# Side-chain swaps in a nanobody against a Ciona AD domain-containing protein

An aspartate stands out on this target, an AD domain-containing protein from Ciona: it places a negative charge amid the largely nonpolar strands and helices where the starting nanobody sits. All structures and binding outcomes here are computed, and none has been measured.

Target: KEWVGYSVNEILKLLNTKVEIVLKNGKKVTGSVYTIDPVTHTIVVYQDQKISTIFGHSVKSVEVLIESTQQMREKLDKLLEKNEKLFDHEYLRSRKLELEKWFVKNRIPIEISDDKLCVADVVTILPPYDVDSCHASNEIILSRIQKLISTMPQ

Starting nanobody: QVQLVESGGGSVQAGGSLRLSCAASGTTYRIKVIGWFRQAPGKEREGVAALNKFFGTTYYADSVKGRFTVSLDNAKNTVYLQMNSLKPEDTALYYCAAGKRPNPLLLGPEYYDYWGQGTQVTVSA

The predicted pose of the binder on its target:
């Protein structure tokens, strides 16, 4: 059965599974299925923090290696969300402004240089300006700033 | 986190056209699919058209193929539904919906996370 002949219901069963995709040129791609376009049968897989898009007409076969789990779905959603935040200019600008206001409200000195927030003279916060984007050599101060960021109202 | 506001509904005679708009705001980077749904009085909500932002592809219910076109203006975060050759059977409350994850069943309402309040379309004979 040709890949492009798969029905919507058949391709739904592949979501969030780990698959091996054999291409018509003999190459193989392994990854966790994030989504499939039912119109073109283009497959999007995620492996080793990389997204691979395989056009449907290039696919010879698809084999399930590991069945779908809710944990796999959640892992894929988190990885893709983080990647997309880094390229959303409006999100980054808004987030940076929220942090500036938050640190000012909490009477913590900040300096701004390009895309960096330098906080309490020792912590640097980089895009996408979340808890994991904080860098400092002083672990105690780093932890305190990270905790303060995590308590920020949404 | 995402707000959807529909507009452009109204009354039109059979054979006429309308263009619906769905303006998205909030954390719009989370939106991967946008769909249009409709619900006539006494009937269940049904999928009409969808746009997969990830692939740039569109999907239509058989009842509207060739008459309706969905499109996206990325700069305005606005999705349009151009409805041509309208029939009395198209009379319904039309909803815009958005999903966080692309899914092959683009007309299935269970895969949409955010919903607008709806805009009324009335097609008279």

Numbering runs sequentially along each chain, not by an antibody scheme. Residues are the nanobody's unless marked as the target's. Each variant is built on the running best and compared with it.

## Aspartate in place of Pro102

Pro102, in CDR3, rests against the target's Tyr34 and Thr35, and its backbone hydrogen-bonds to the latter. Is this variant likely to gain or lose affinity?

Result: It is predicted to lose a great deal. No reliable pose emerges, possibly because burying a carboxylate here costs water contacts that nothing replaces.

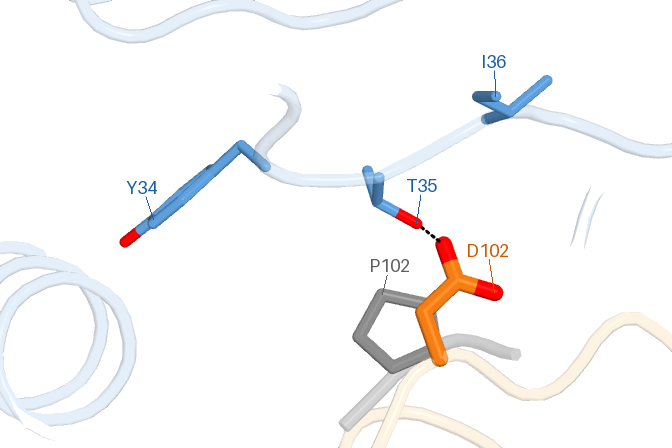
Aspartate in place of Pro102 near the target's Tyr34, Thr35 and Ile36, with the old side chain gray, the new one orange and target residues blue. Each close-up shows one of several predicted models, with close polar atoms joined by dashes; only those that persist from model to model count as bonds in the text.

## Serine in place of Asn52

Asn52, in CDR2, has no lasting contact with the target. Is the swap favourable or unfavourable for binding?

Result: Strongly favourable, by prediction, and this becomes the running best. Serine makes no lasting contact either. Tyr59 reaches the target's Val39, while Tyr29 leaves the target's Lys85 and Arg30 loses its salt bridge to the target's Glu81. The benefit is probably indirect, perhaps through how CDR2 settles.

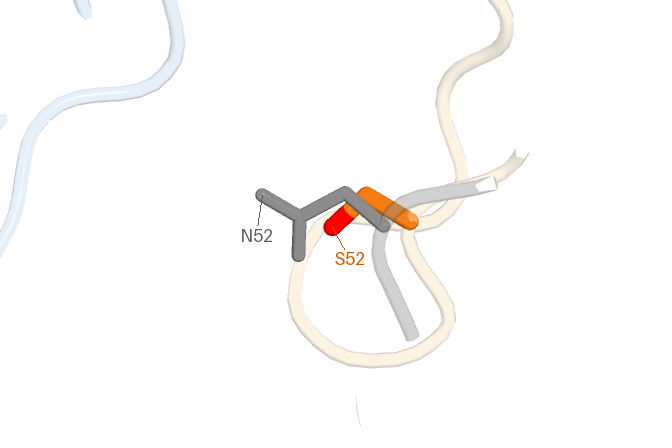
Serine in place of Asn52, with no target residue close enough to draw.

## Valine in place of Tyr29, histidine in place of Phe55, alanine in place of Pro102

Tyr29, in CDR1, touches the target's Asp88. Phe55, in CDR2, covers the target's Thr35, Ile36, Asp37, Thr42 and Val44, and Pro102 meets the target's Tyr34 and Thr35. If we make these swaps, do we lose affinity?

Result: Yes, predicted affinity falls sharply, and the model cannot place the binder confidently. A more polar ring may suit Phe55's patch poorly, but any of the swaps could contribute.

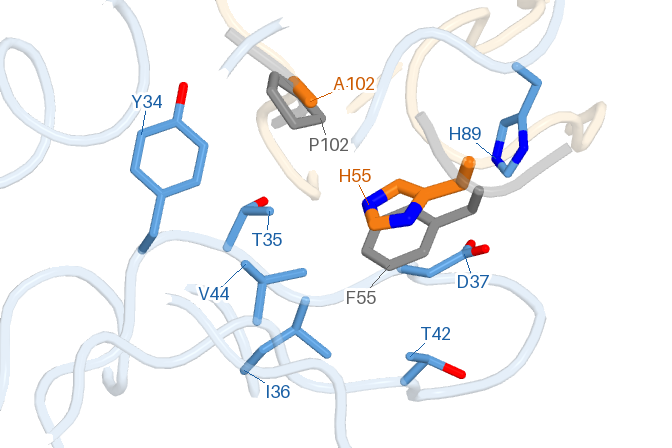
Histidine in place of Phe55 and alanine in place of Pro102, near the target's Tyr34, Thr35, Asp37 and Val44.

## Serine in place of Phe55, valine in place of Lys100, phenylalanine in place of Leu105

Phe55 lies across the target's strands. In CDR3, Lys100 makes no regular contact, and Leu105 leans on the target's helical Val8 and Leu12. Should we expect a gain or a loss?

Result: A large predicted loss, again without a dependable pose. Removing Phe55's broad nonpolar face is a plausible cause, though not an isolated one.

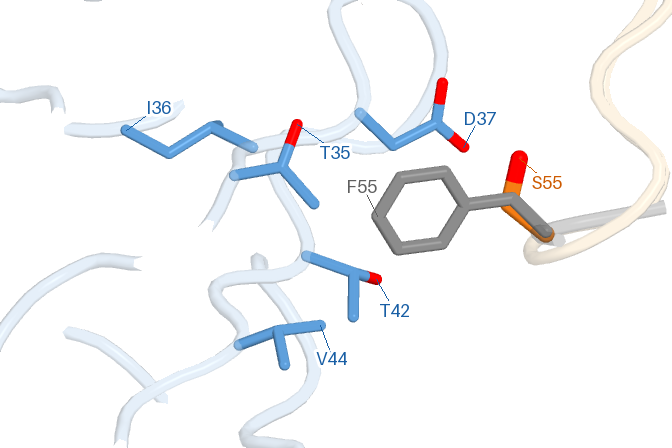
Serine in place of Phe55, with the variant laid onto the earlier design's pose, near the target's Thr35, Asp37 and Val44.

## Arginine in place of Lys53, leucine in place of Pro102

Lys53, in CDR2, stays clear of the target, while Pro102 sits against the target's Tyr34 and Thr35. Is this pair favourable or unfavourable?

Result: Favourable in the model, and both swaps are carried forward. Arg53 meets the target's His89. Leu102 keeps the backbone hydrogen bond and reaches the target's Phe87, as do Lys32 and Phe54. Phe54 also trades the target's Tyr34 for its Leu92. A hydrophobic cluster around the target's Phe87 may explain the gain, with the credit undivided.

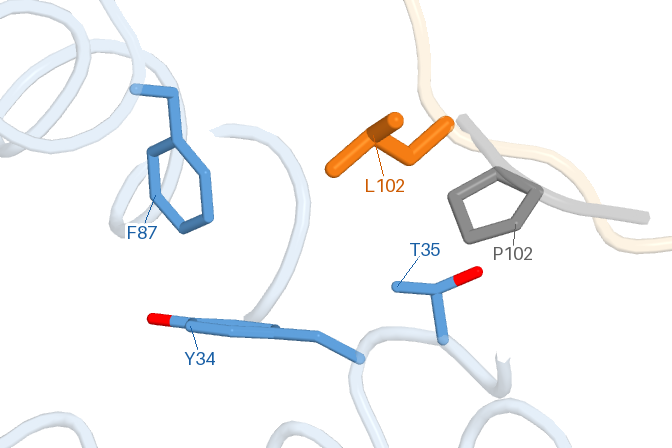
Leucine in place of Pro102, near the target's Tyr34, Thr35 and Phe87.

## Leucine in place of Phe54

Phe54 nestles among the target's Val44, Phe87, Leu92 and Pro127. Does this swap cost affinity?

Result: Yes, predicted affinity falls. Leucine only grazes the target's Tyr34, Thr35 and Val44, and the binder moves. Arg101 gains hydrogen bonds, but Lys32 and Arg53 lose hold of the target's Phe87 and His89, respectively. This pocket seems to need a ring's breadth as well as hydrophobicity.

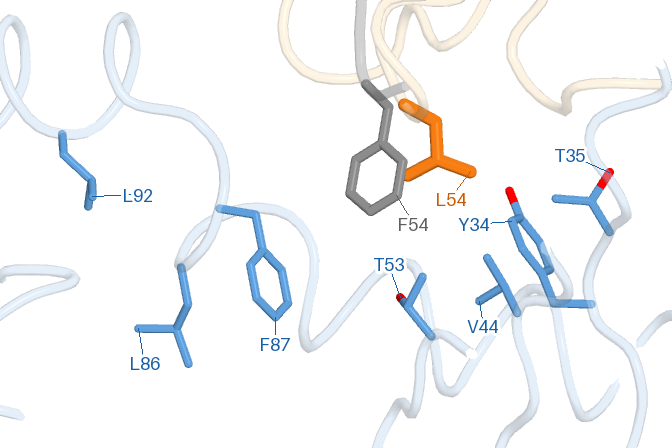
Leucine in place of Phe54, near the target's Tyr34, Val44, Phe87 and Leu92.

## Phenylalanine in place of Tyr29, isoleucine in place of Phe55, glutamine in place of Leu105

Tyr29 brushes the target's Asp88 and His89, Phe55 spans its strands, and Leu105 touches its Val8 and Leu12. Is affinity likely to rise or fall?

Result: It is predicted to fall steeply. Phe29 meets the target's Glu84 and Gln105 keeps leucine's partners, but Ile55 retains only the target's Asp37, and Leu102 leaves the target's Phe87. The shrunken footprint at position 55 is a likely contributor.

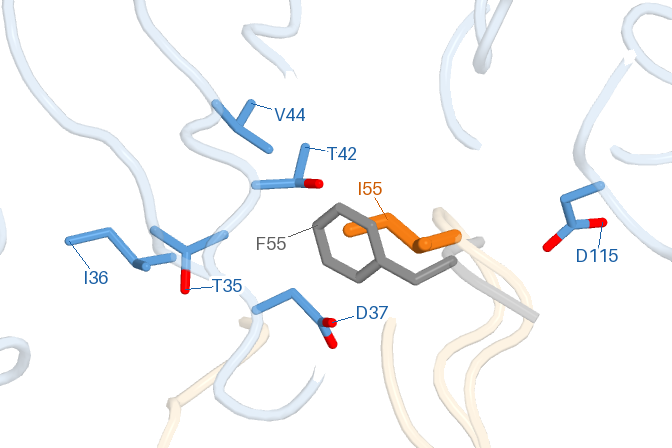
Isoleucine in place of Phe55, near the target's Thr35, Asp37, Thr42 and Val44.

## Tyrosine in place of Phe54, serine in place of Thr57

Phe54 fills the pocket beside the target's Phe87. Thr57, also in CDR2, hydrogen-bonds to the target's Asp37 and touches its Val39. Do these swaps favour binding?

Result: No, they are predicted to be unfavourable. Tyr54 adds hydrogen bonds to the target's Thr53 and Pro127 backbone, and Ser57 keeps threonine's bond, but Lys32 loses its salt bridge to the target's Glu84. The new bonds may not repay the cost of burying a hydroxyl.

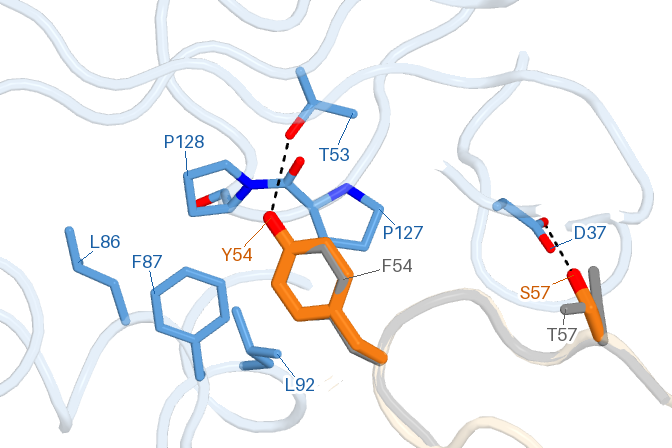
Tyrosine in place of Phe54 and serine in place of Thr57, near the target's Asp37, Thr53, Phe87 and Pro127.

## Asparagine in place of Arg30, serine in place of Phe54, valine in place of Pro104

Arg30 forms a salt bridge with the target's Glu84, Phe54 occupies its pocket, and Pro104 lies against the target's Ile11, Leu12 and Leu15. If we swap all three, do we lose affinity?

Result: Yes, the predicted loss is large. The binder repositions, Asn30 finds no partner, and Ser54 moves to the target's Asp88 and His89. Val104 touches the target's Leu12, Leu15 and Pro38. Losing a salt bridge and a pocket-filling ring together probably matters.

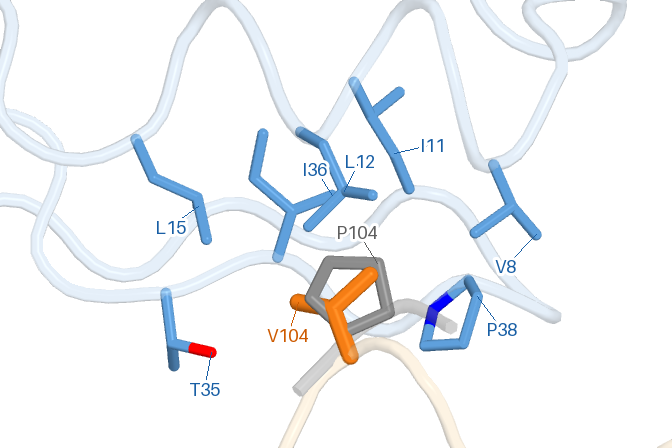
Valine in place of Pro104, near the target's Ile11, Leu12, Leu15 and Pro38.

## Serine in place of Arg53, histidine in place of Arg101

Arg53 rests against the target's His89, and Arg101, in CDR3, pairs with the target's Asp77. Is a gain or a loss more likely?

Result: The model expects a loss. Neither replacement holds a contact, and Phe54 slips from the target's Leu92 and Pro127. Both are shorter than arginine, and histidine is mostly uncharged, so lost reach and charge may be responsible.

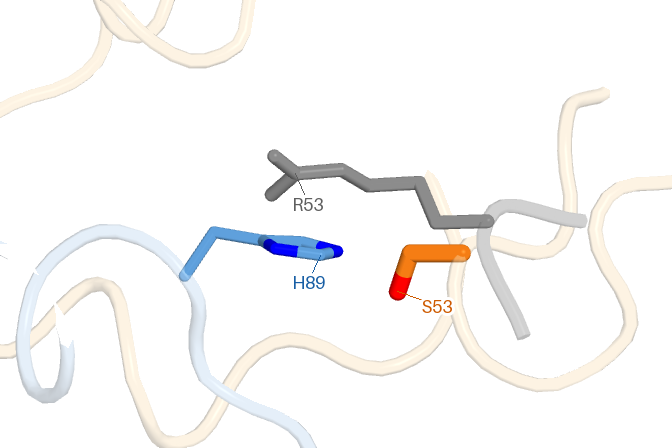
Serine in place of Arg53, near the target's His89.

## Tyrosine in place of Phe54, serine in place of Thr57, proline in place of Leu106

Phe54 sits by the target's Phe87, Thr57 bonds to its Asp37, and Leu106, in CDR3, touches its Pro38. Is this combination favourable or unfavourable?

Result: Very unfavourable, as computed. Tyr54 and Ser57 hydrogen-bond as in the earlier pair, and Pro106 keeps leucine's partner. However, Leu102 loses its backbone bond to the target's Thr35, and Pro104 leaves the target's Ile11. Proline appears to deepen the loss in this setting, perhaps by reshaping CDR3.

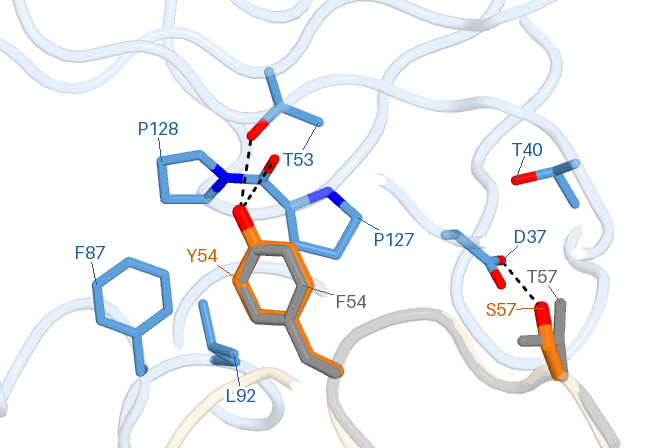
Tyrosine in place of Phe54 and serine in place of Thr57, near the target's Asp37, Thr53, Leu92 and Pro127.

## Asparagine in place of Tyr29, methionine in place of Lys32, proline in place of Leu106

Tyr29 skims the target's Asp88 and His89. Lys32, also in CDR1, pairs with the target's Glu84 and touches its Phe87, while Leu106 meets its Pro38. Do these swaps cost affinity?

Result: No, predicted affinity rises, and all three join the running best. Asn29 lies against the target's Asp88 and Glu90, with a backbone-to-backbone hydrogen bond to its His89. Met32 gives up the salt bridge but touches the target's Phe87 and His89, and Tyr59 bonds to the target's Asp37. Pro106 comes with the same CDR3 losses as before, so a snugger CDR1 may be outweighing them.

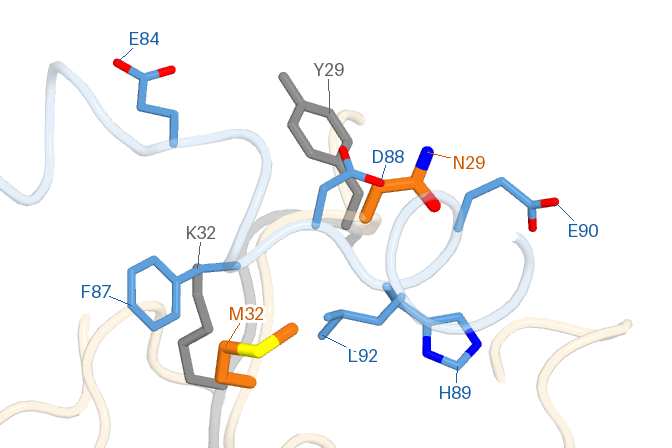
Methionine in place of Lys32 and asparagine in place of Tyr29, near the target's Phe87, Asp88, His89 and Glu90.

## Arginine in place of Asn29, arginine in place of Leu102, proline in place of Leu105

Asn29 holds the target's loop around His89. Leu102 touches the target's Tyr34, Thr35 and Phe87, and Leu105 its Leu12. Is this variant likely to gain or lose affinity?

Result: It is predicted to lose heavily. In an altered pose, Arg29 pairs with the target's Glu84 and Arg102 with its Asp77, while Pro105 loses contact. Met32 and Arg53 leave the target's His89, and Met32 its Phe87 too. The new salt bridges apparently cannot replace that packing.

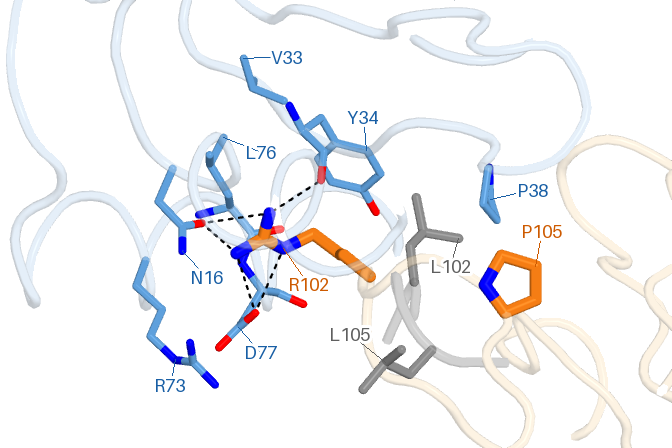
Arginine in place of Leu102 and proline in place of Leu105, with the old binder laid onto the new pose, near the target's Asn16, Tyr34 and Asp77.

## Arginine in place of Asn29, methionine in place of Leu102

Asn29 lies beside the target's Asp88 and Glu90, and Leu102 reaches from the target's Tyr34 and Thr35 to its Phe87. Is the pair favourable for binding?

Result: No, the prediction is strongly unfavourable. Arg29 forms salt bridges with both acids, and Met102 keeps leucine's partners and adds the target's Val44, though Met32 leaves the target's His89. These contacts do not explain so large a drop.

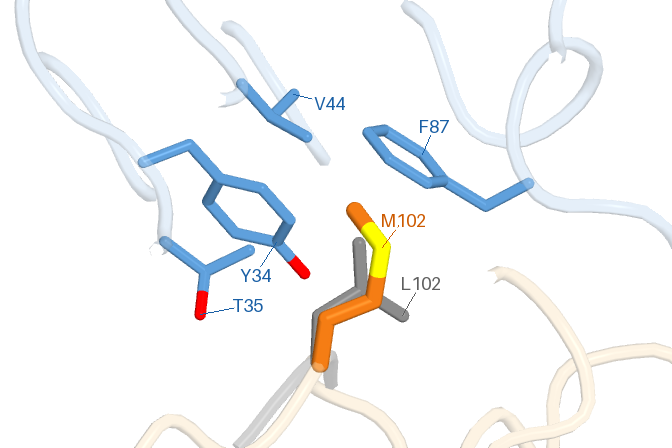
Methionine in place of Leu102, near the target's Tyr34, Thr35, Val44 and Phe87.

## Serine in place of Thr57

Thr57 hydrogen-bonds to the target's Asp37 and touches its Val39. If we make this swap alone, do we lose affinity?

Result: No, predicted affinity is about the same, and the running best keeps threonine. Serine preserves the bond and the valine contact, so the methyl seems dispensable. This points to Tyr54 in the earlier paired loss, although the background differed.

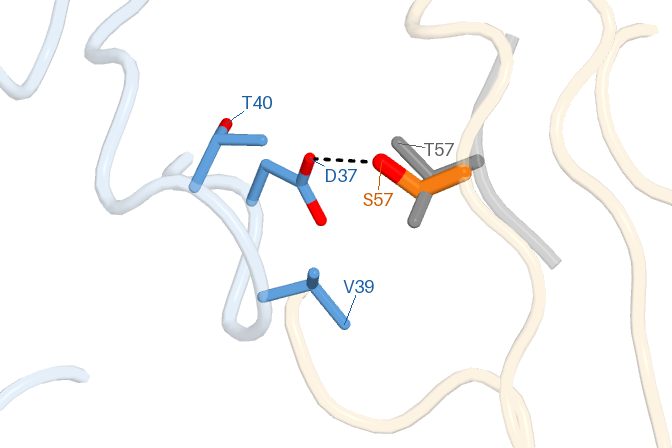
Serine in place of Thr57, near the target's Asp37, Val39 and Thr40.

## Phenylalanine in place of Pro104

Pro104 rests on the target's Leu12 and Leu15. Is affinity likely to rise or fall?

Result: It is predicted to fall, even though phenylalanine also reaches the target's Val8, Ile11 and Ile36. Proline's restraint on the CDR3 backbone may be worth more than the extra contact.

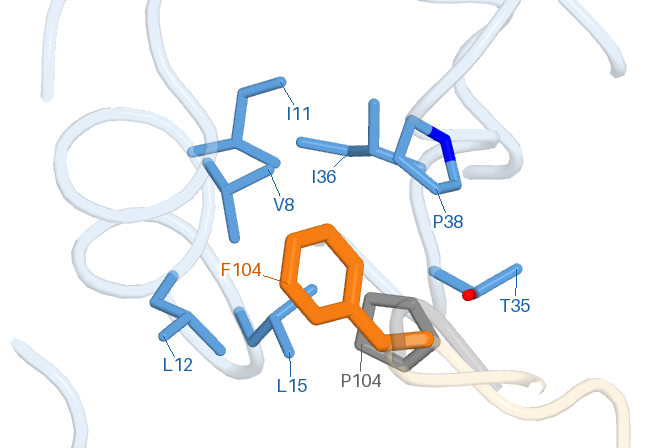
Phenylalanine in place of Pro104, near the target's Val8, Ile11, Leu12, Leu15 and Ile36.

## Lysine in place of Asn29, tyrosine in place of Thr57, leucine in place of Pro104

Asn29 bonds to the backbone of the target's His89, Thr57 bonds to its Asp37, and Pro104 touches its Leu12 and Leu15. Are these swaps favourable or unfavourable?

Result: Markedly unfavourable, in the model. Lys29 touches only the target's Asp88 and Tyr57 its Asp37 and Thr40, with both hydrogen bonds gone. Leu104 adds the target's Ile11 and Ile36. The lost bonds and a looser CDR3 could each contribute.

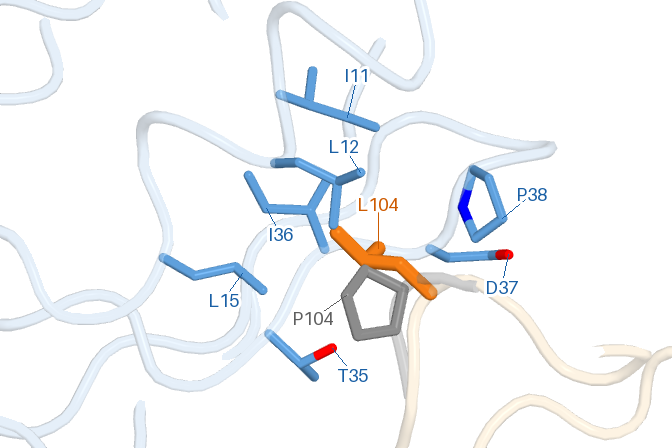
Leucine in place of Pro104, near the target's Ile11, Leu12, Leu15 and Ile36.

## The overall best design

The best design carries Asn29, Met32, Ser52, Arg53, Leu102 and Pro106. It is predicted to bind far better than the start, with a confidently modelled interface.

Final nanobody: QVQLVESGGGSVQAGGSLRLSCAASGTTNRIMVIGWFRQAPGKEREGVAALSRFFGTTYYADSVKGRFTVSLDNAKNTVYLQMNSLKPEDTALYYCAAGKRLNPLPLGPEYYDYWGQGTQVTVSA

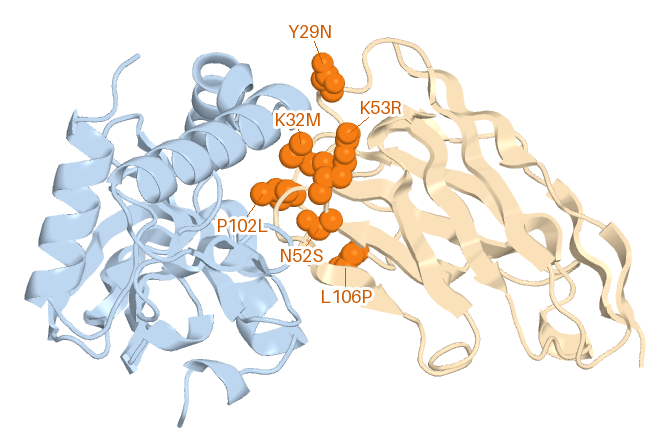
The whole final complex, with the target pale blue, the binder pale orange and side chains that differ from the start as orange spheres.

## What this target wants from a binder

The predictions favour a hydrophobic core, with Phe55 across the target's strands and Phe54, Met32 and Leu102 around its Phe87. Pro104 and Leu105 cover the helix at the target's Leu12.

Around that core, they favour a small hydroxyl side chain at position 57, bonding alongside Tyr59 to the target's Asp37. Arg30 and Arg101 pair with the target's Glu84 and Asp77, while Asn29 and Arg53 meet its His89. Serine is preferred to asparagine at position 52, despite making no direct contact. Support is firmest for Ser52, Phe54 and Pro104, each tested by a lone swap.

The predictions disfavour smaller or more polar residues at positions 54 and 55, charge at 102, and replacing Pro104. Long positive side chains at 29 appear only in losing variants, despite the target's nearby acids. Extra contacts are no guarantee here, and the predictions favour preserving the core's fit and the loops' shape.